The target is a CxxH/CxxC protein: MARLLCKCGEYLSTVEAPNDVQLHVYTDKEWDDIINMGDLIDPLSIPDPKNEVWHCTNCGRIYVFNEDNTVKRIYSLEEDTEK

The starting nanobody, numbered sequentially along its chain, is: EVQLLESGGGEVQPGGSLRLSCAASGFTISNYALSWYRQAPGKQREWVSTIVTDGSTFYAESVKGRFTISRDNAKNTLYLQMSSLRAEDTAVYYCAAANAREYDGVYLIGDDDNYWGQGTLVTVKP

The predicted pose of the binder on its target:
Amino acid sequence: MARLLCKCGEYLSTVEAPNDVQLHVYTDKEWDDIINMGDLIDPLSIPDPKNEVWHCTNCGRIYVFNEDNTVKRIYSLEEDTEK
Amino acid sequence: EVQLLESGGGEVQPGGSLRLSCAASGFTISNYALSWYRQAPGKQREWVSTIVTDGSTFYAESVKGRFTISRDNAKNTLYLQMSSLRAEDTAVYYCAAANAREYDGVYLIGDDDNYWGQGTLVTVKP
């Protein structure tokens, strides 16, 4: 696993398990494949999501990684609408 | 042969200062992200500071304003200037070098390629 120095200066790491950085994000089609594996699912048989996704615990940026662990997309918090 | 050798550790009173050095041989430090980590007795190793290839510096919140990371590329040496030391700074301090890639101000630092030193002990007396 890699470490990431976020644009906001926050150090992000997934070395600890569990952690607050990595998100498990599946498309609905990927999710459907998982829930249709059978009546009982071995947790070890659940495939990883196609793209690894991290979030910054300080500024809220979302990083989506390619399969080779390079950065694919960075999403920035545009507006915090929580009031 | 690749080596990182830390020095400068010792005992110090609260509020004191120390300068740690990390001499590298077998590779050129200017091509790597350089970091300090520390491990207190019975605790997980924690990240302290990083200087990246373009000279940008990053610090853990617990040390911001008290510690300064720097490097001397001509001497192939990484430094950590520590001031206003506290009891919670007591730990074995390790330097590390890793490949880094930059994308639009974001730095990816690989865990799998790290070179590590053996550590130097810093003790801040109660």

The structures and outcomes here are all computed rather than measured, so every effect on binding is a prediction.

The first mutant makes two substitutions in the nanobody's CDR3, V106->Y and D111->I. V106 sits among target L4, K7 and Y63, while D111 lies against target M1. The pair is predicted to destabilize the complex, and the starting design remains the incumbent. No reliable pose emerges. Tyrosine may be too bulky for the valine's site, but its effect cannot be separated from the loss of the aspartate.

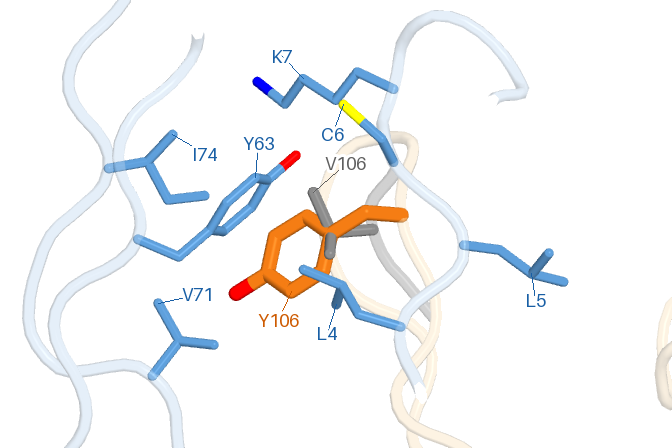
V106->Y, with the old side chain gray, the new one orange, and target residues including L4, K7 and Y63 blue. Each close-up shows one of several predicted models, with close polar atoms joined by dashes; the description keeps to bonds found in a majority of the models.

D111->E lengthens the acidic side chain beside target M1 by one methylene. It is predicted to be tolerated, without displacing the incumbent. The glutamate rests against target A2 instead, apparently exchanging one contact at the target's N-terminus for a comparable one.

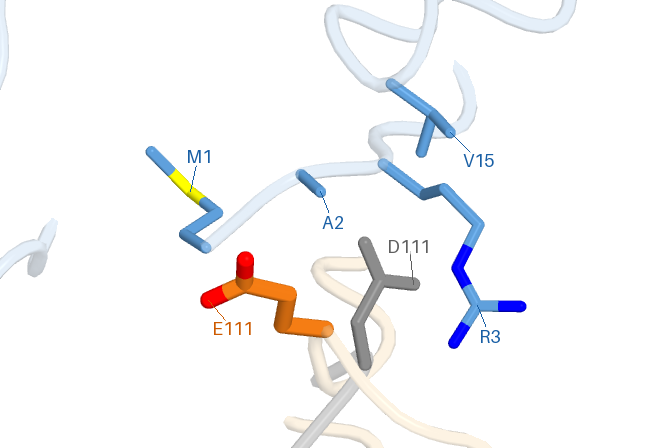
D111->E beside target M1, A2, R3 and V15.

Next, D111->W accompanies F58->K, altering the M1 contact along with a CDR2 ring that covers target L5 and G9. This mutant comes out behind in the prediction, and its placement is uncertain. Lysine is plausibly a poor partner for the nonpolar L5, although the tryptophan could also be responsible.

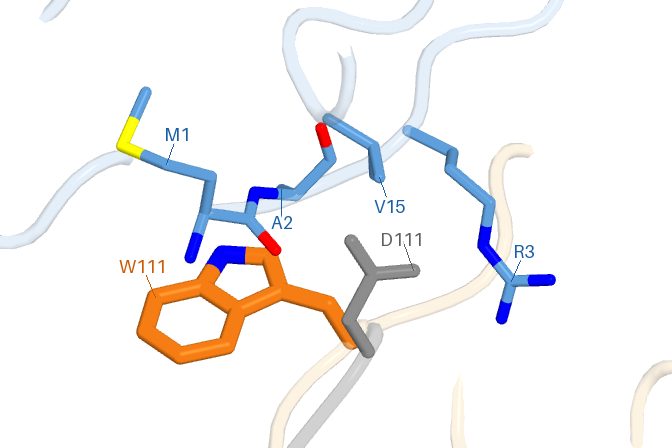
D111->W near target M1, A2 and R3, with the mutant superimposed on the incumbent's pose.

A98->T replaces a CDR3 alanine that only grazes target R3. The substitution is predicted to be damaging. There are no dependable contacts to explain why; one possibility is that branching next to the backbone disturbs the base of the loop.

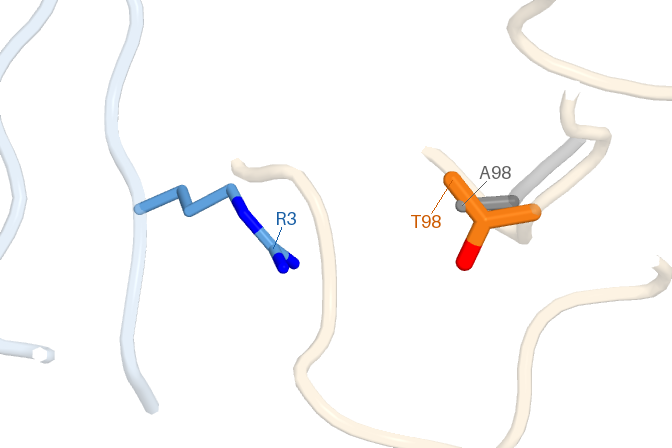
A98->T next to target R3.

Another mutant combines I109->Q with D111->Y. In CDR3, I109 forms a main-chain hydrogen bond with the backbone of target R3 and leans on both R3 and L5, while D111 meets target M1. Together the substitutions are predicted to destabilize the complex. The geometry is unresolved, and although a polar amide may suit L5 less well than isoleucine does, neither change can be singled out.

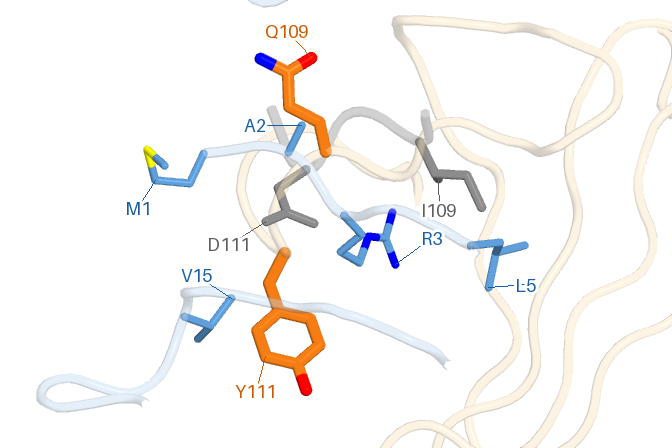
I109->Q and D111->Y near target M1, R3 and L5, with the mutant overlaid on the incumbent's pose.

Y103->R puts a positive charge where a CDR3 ring lies across target V71 and I74. The mutant comes out behind in the prediction, with no well-defined binding mode. Those two aliphatic side chains probably favor an aromatic face over a strongly hydrated guanidinium group.

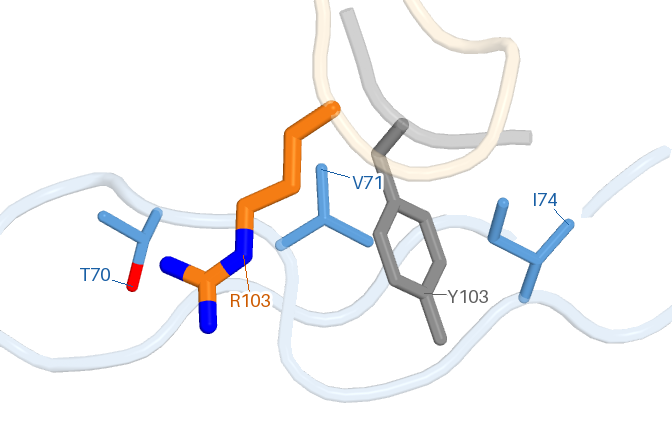
Y103->R beside target T70, V71 and I74.

Y107->A trims a CDR3 residue that both touches target L5 and hydrogen-bonds to it, backbone to backbone. Removing the ring is predicted to be damaging, and the mutant cannot be placed with confidence. Alanine has the same backbone groups, which suggests that the tyrosine side chain contributes in its own right, by covering L5 or supporting the loop.

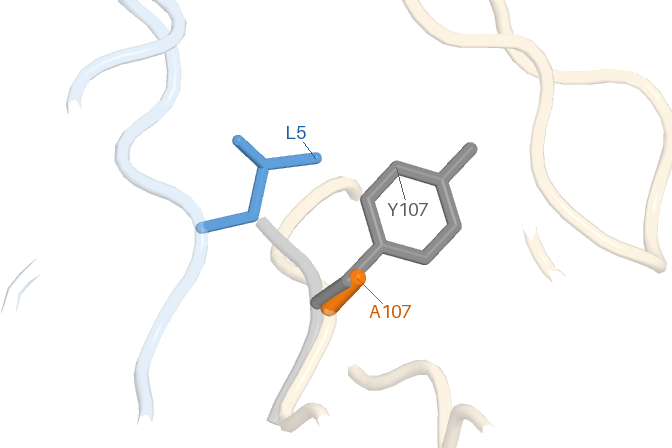
Y107->A alongside target L5.

Y103->I and L108->W together alter two CDR3 contacts with target V71; Y103 also reaches target I74, and L108 target L4. The combination is predicted to destabilize the complex. In the absence of a trustworthy pose, losing the ring at 103 and crowding the site at 108 are both reasonable explanations.

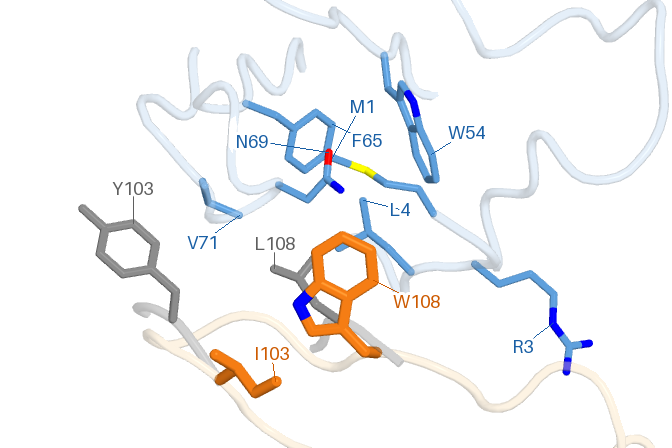
L108->W and Y103->I among target residues including L4, F65, N69 and V71.

L108->I is then paired with G110->L. The leucine contacts target L4 and V71, and the glycine's backbone hydrogen-bonds to target R3. The prediction is essentially unchanged, so the incumbent stays. I108 now meets target F65, L110 merely brushes target A2, and binder R101 gains a hydrogen bond to the backbone of target D68. The new interactions may roughly repay the lost ones.

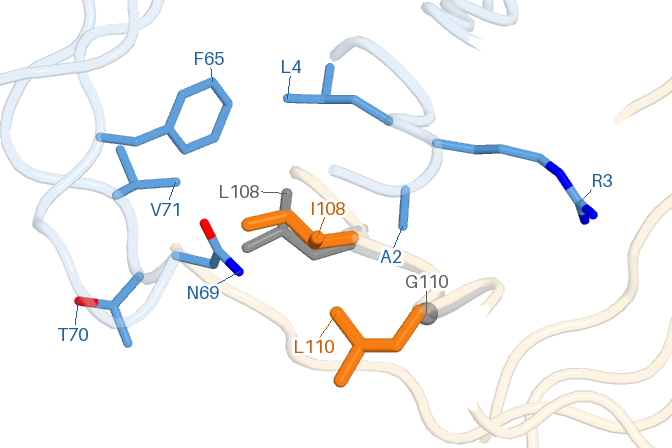
L108->I and G110->L with target A2, R3, L4, F65 and V71.

The next mutant carries S56->T in CDR2 and I109->L in CDR3. S56 has no persistent contact with the target, whereas I109 pairs with the backbone of target R3 and touches R3 and L5. This mutant comes out ahead in the prediction and becomes the incumbent, carrying both substitutions forward. T56 likewise finds no lasting partner. L109 retains the backbone bond and the R3 contact, and framework Y37 gains a hydrogen bond to target Y11. Location makes the leucine the likelier contributor, though this pair alone cannot establish that.

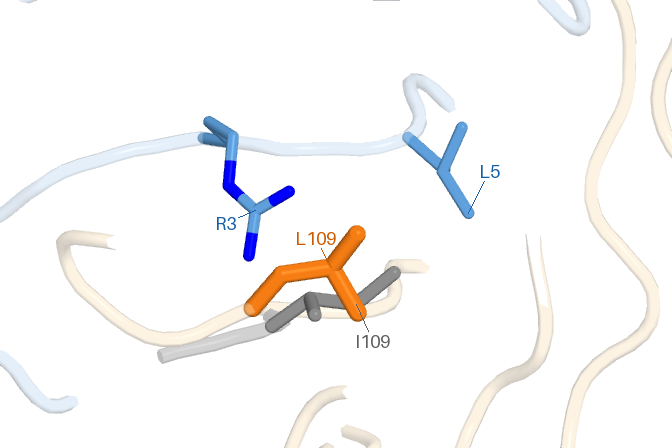
I109->L beside target R3 and L5.

On this background, V106->W introduces the largest side chain into the site bounded by target L4, K7 and Y63. It is predicted to be severely damaging, and no credible pose is found. The likely cause is lack of room, which would also fit the earlier mutant with tyrosine here.

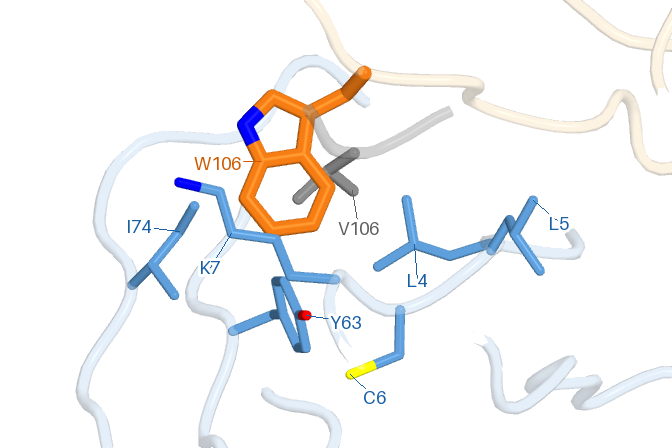
V106->W among target L4, C6, K7 and Y63.

L109->I restores isoleucine at the position paired with target R3, while keeping T56. The reversal comes out behind in the prediction, which isolates a preference for leucine. Its contacts are too uncertain to interpret, but the two residues are isomers, so shape presumably matters: leucine branches one carbon farther from the backbone and may settle more easily against the target strand.

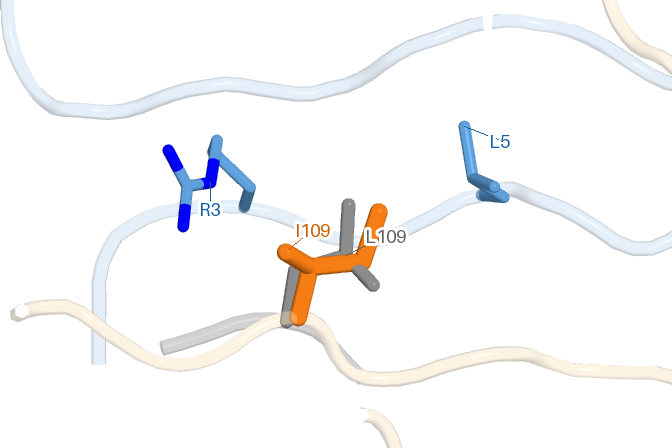
L109->I next to target R3 and L5.

L109->K exchanges the same leucine, lying along target R3, for a flexible cation. This is predicted to destabilize the complex greatly. The model offers no settled arrangement, but lysine would plausibly be repelled by the arginine and poorly matched to nearby target L5.

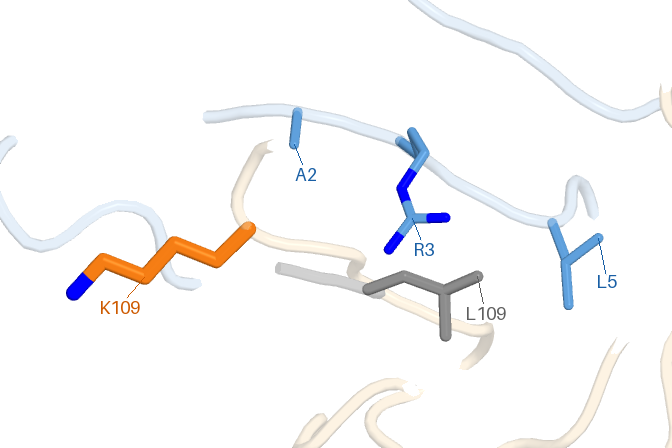
L109->K near target A2, R3 and L5, with the mutant superimposed on the incumbent's pose.

Y103->R is now made in the incumbent carrying T56 and L109, again removing the ring from target V71 and I74. It comes out far behind in the prediction, with its position on the target undetermined. A penalty on both backgrounds supports the inference that this patch prefers an uncharged, largely hydrophobic partner.

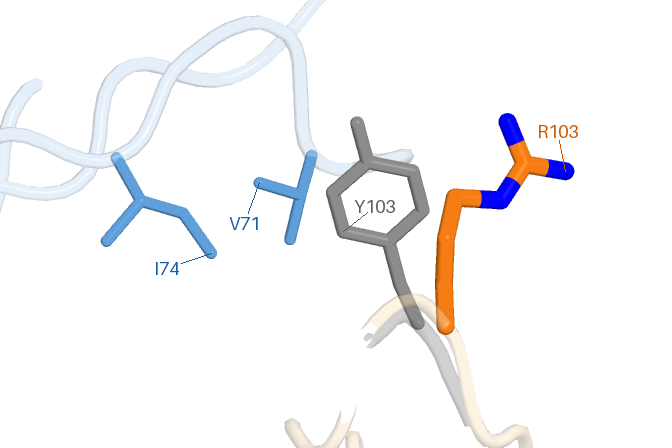
Y103->R facing target V71 and I74.

A98->W places an indole where alanine scarcely reaches target R3. The substitution is predicted to stabilize the complex and joins the incumbent. W98 lies against R3, and binder Y37 now presses on target Y11. Meanwhile R3 loses its hydrogen bonds to binder Y37 and the G110 backbone, as well as a salt bridge to binder D113. A broad aromatic surface against arginine, perhaps with cation–π attraction, appears to outweigh those polar interactions. Threonine could offer no such surface.

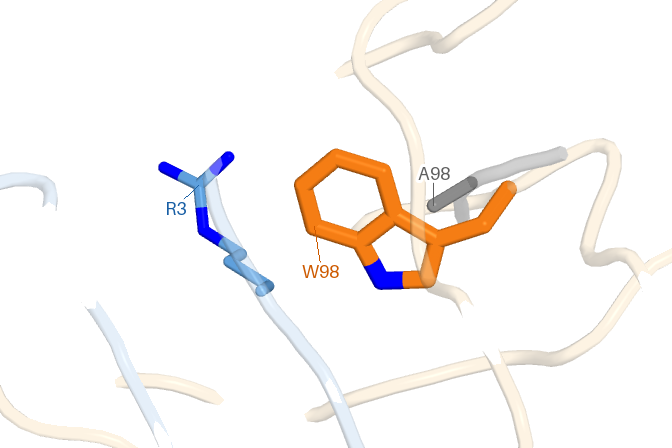
A98->W beside target R3.

V106->A shrinks the side chain lodged among target L4, K7 and Y63. The change is predicted to be advantageous and is carried forward. Alanine nestles against target C6 and Y63, and binder Y103 gains a hydrogen bond to the backbone of target V71. In exchange, the binder gives up the D104 backbone bond to K7 and the L108 contact with V71. A small residue probably lets the loop seat more comfortably, consistent with the results for both mutants bearing large rings here.

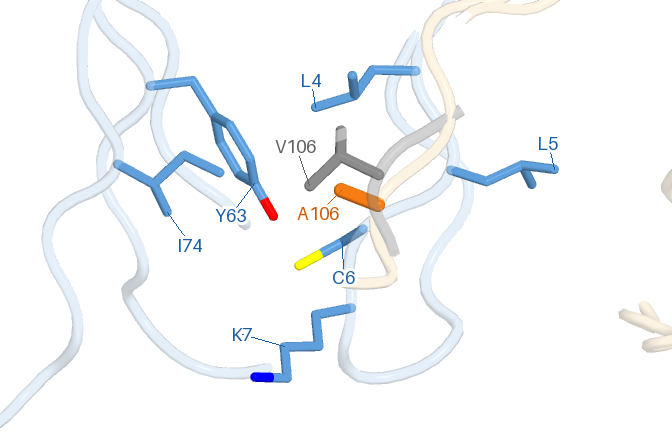
V106->A among target L4, C6, K7 and Y63.

R101->T removes a CDR3 arginine that makes only glancing contact with target T70. It is predicted to be neutral, and the incumbent keeps R101. Threonine has no consistent target partner, suggesting that this position contributes little to the interface.

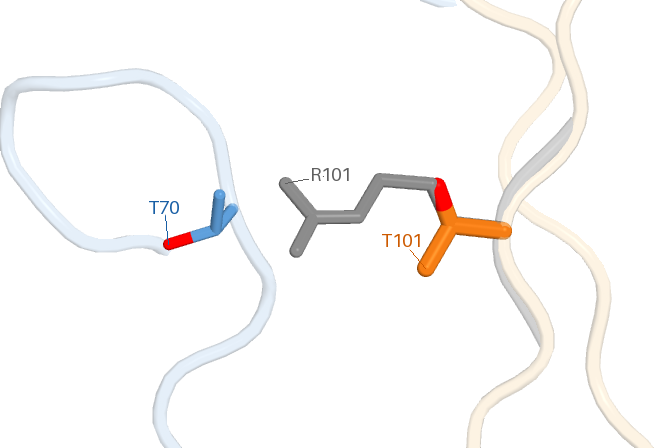
R101->T near target T70.

F58->Y adds a hydroxyl to the CDR2 ring over target L5 and G9. The mutant comes out level in the prediction and is not adopted. Tyrosine covers the same two residues, although binder D111 loses a hydrogen bond to the backbone of target A2. The shared ring seems to supply what this site needs.

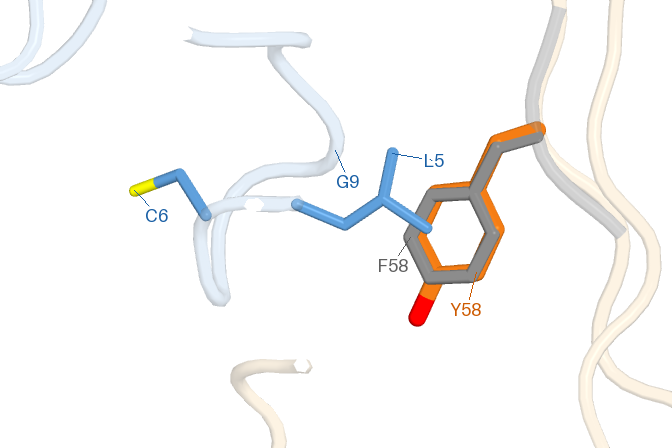
F58->Y with target L5, C6 and G9.

L109->T shortens a leucine that, in the present incumbent, touches target R3 and L5 and pairs with the R3 backbone. The substitution is predicted to be highly damaging. The nanobody adopts a different pose, in which T109 only skims target M1, A2 and N69 and its backbone bond is gone. A short, polar, β-branched residue probably cannot supply the packing that holds this stretch of CDR3 in register.

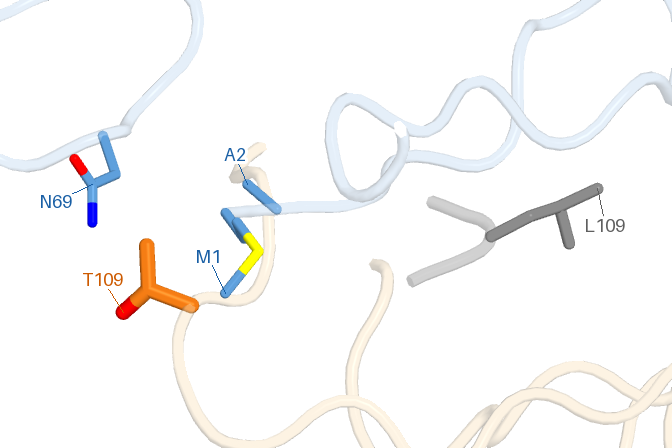
L109->T near target M1, A2 and N69, with the incumbent overlaid on the mutant's pose.

The best design overall carries S56->T, A98->W, V106->A and I109->L. It comes out far ahead of the starting nanobody in the prediction, with a confidently modeled interface. Its sequence is: EVQLLESGGGEVQPGGSLRLSCAASGFTISNYALSWYRQAPGKQREWVSTIVTDGTTFYAESVKGRFTISRDNAKNTLYLQMSSLRAEDTAVYYCAAWNAREYDGAYLLGDDDNYWGQGTLVTVKP

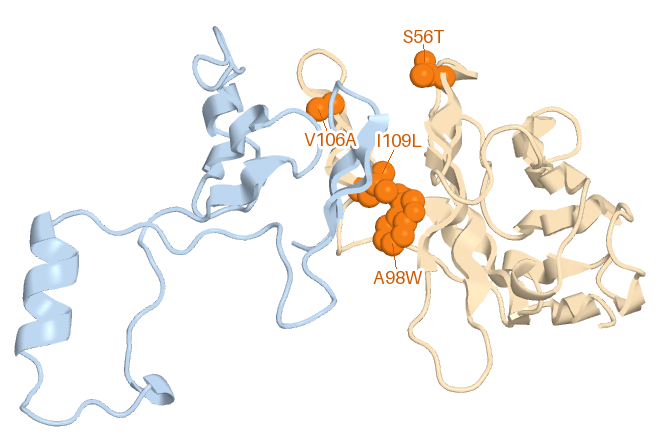
The whole final complex, with the target pale blue, the binder pale orange, and side chains that differ from the start as orange spheres.

The predictions favor a binder whose CDR3 runs along the target strand containing R3, L4 and L5, with backbone hydrogen bonds from binder Y107 to L5 and from binder L109 to R3. Along that stretch, the preferred side chains are a small one at 106, a ring at 107, an aliphatic one at 108 and leucine at 109. On either side, binder W98 covers target R3 and binder Y103 engages target V71. The nanobody's W47, T50 and F58 gather around target L5, with either phenylalanine or tyrosine serving at 58, while its Y37 and W47 meet target Y11. Its acidic D104 and D111 complement target K7 and R3, respectively, whereas positions 56 and 101 make little or no contact.

The predictions argue against bulk at binder position 106, arginine at 103, alanine at 107, threonine at 98, and positively charged or β-branched residues at 109. What they favor is a paired backbone supported by closely fitting nonpolar and aromatic side chains, even at the cost of some polar contacts nearby.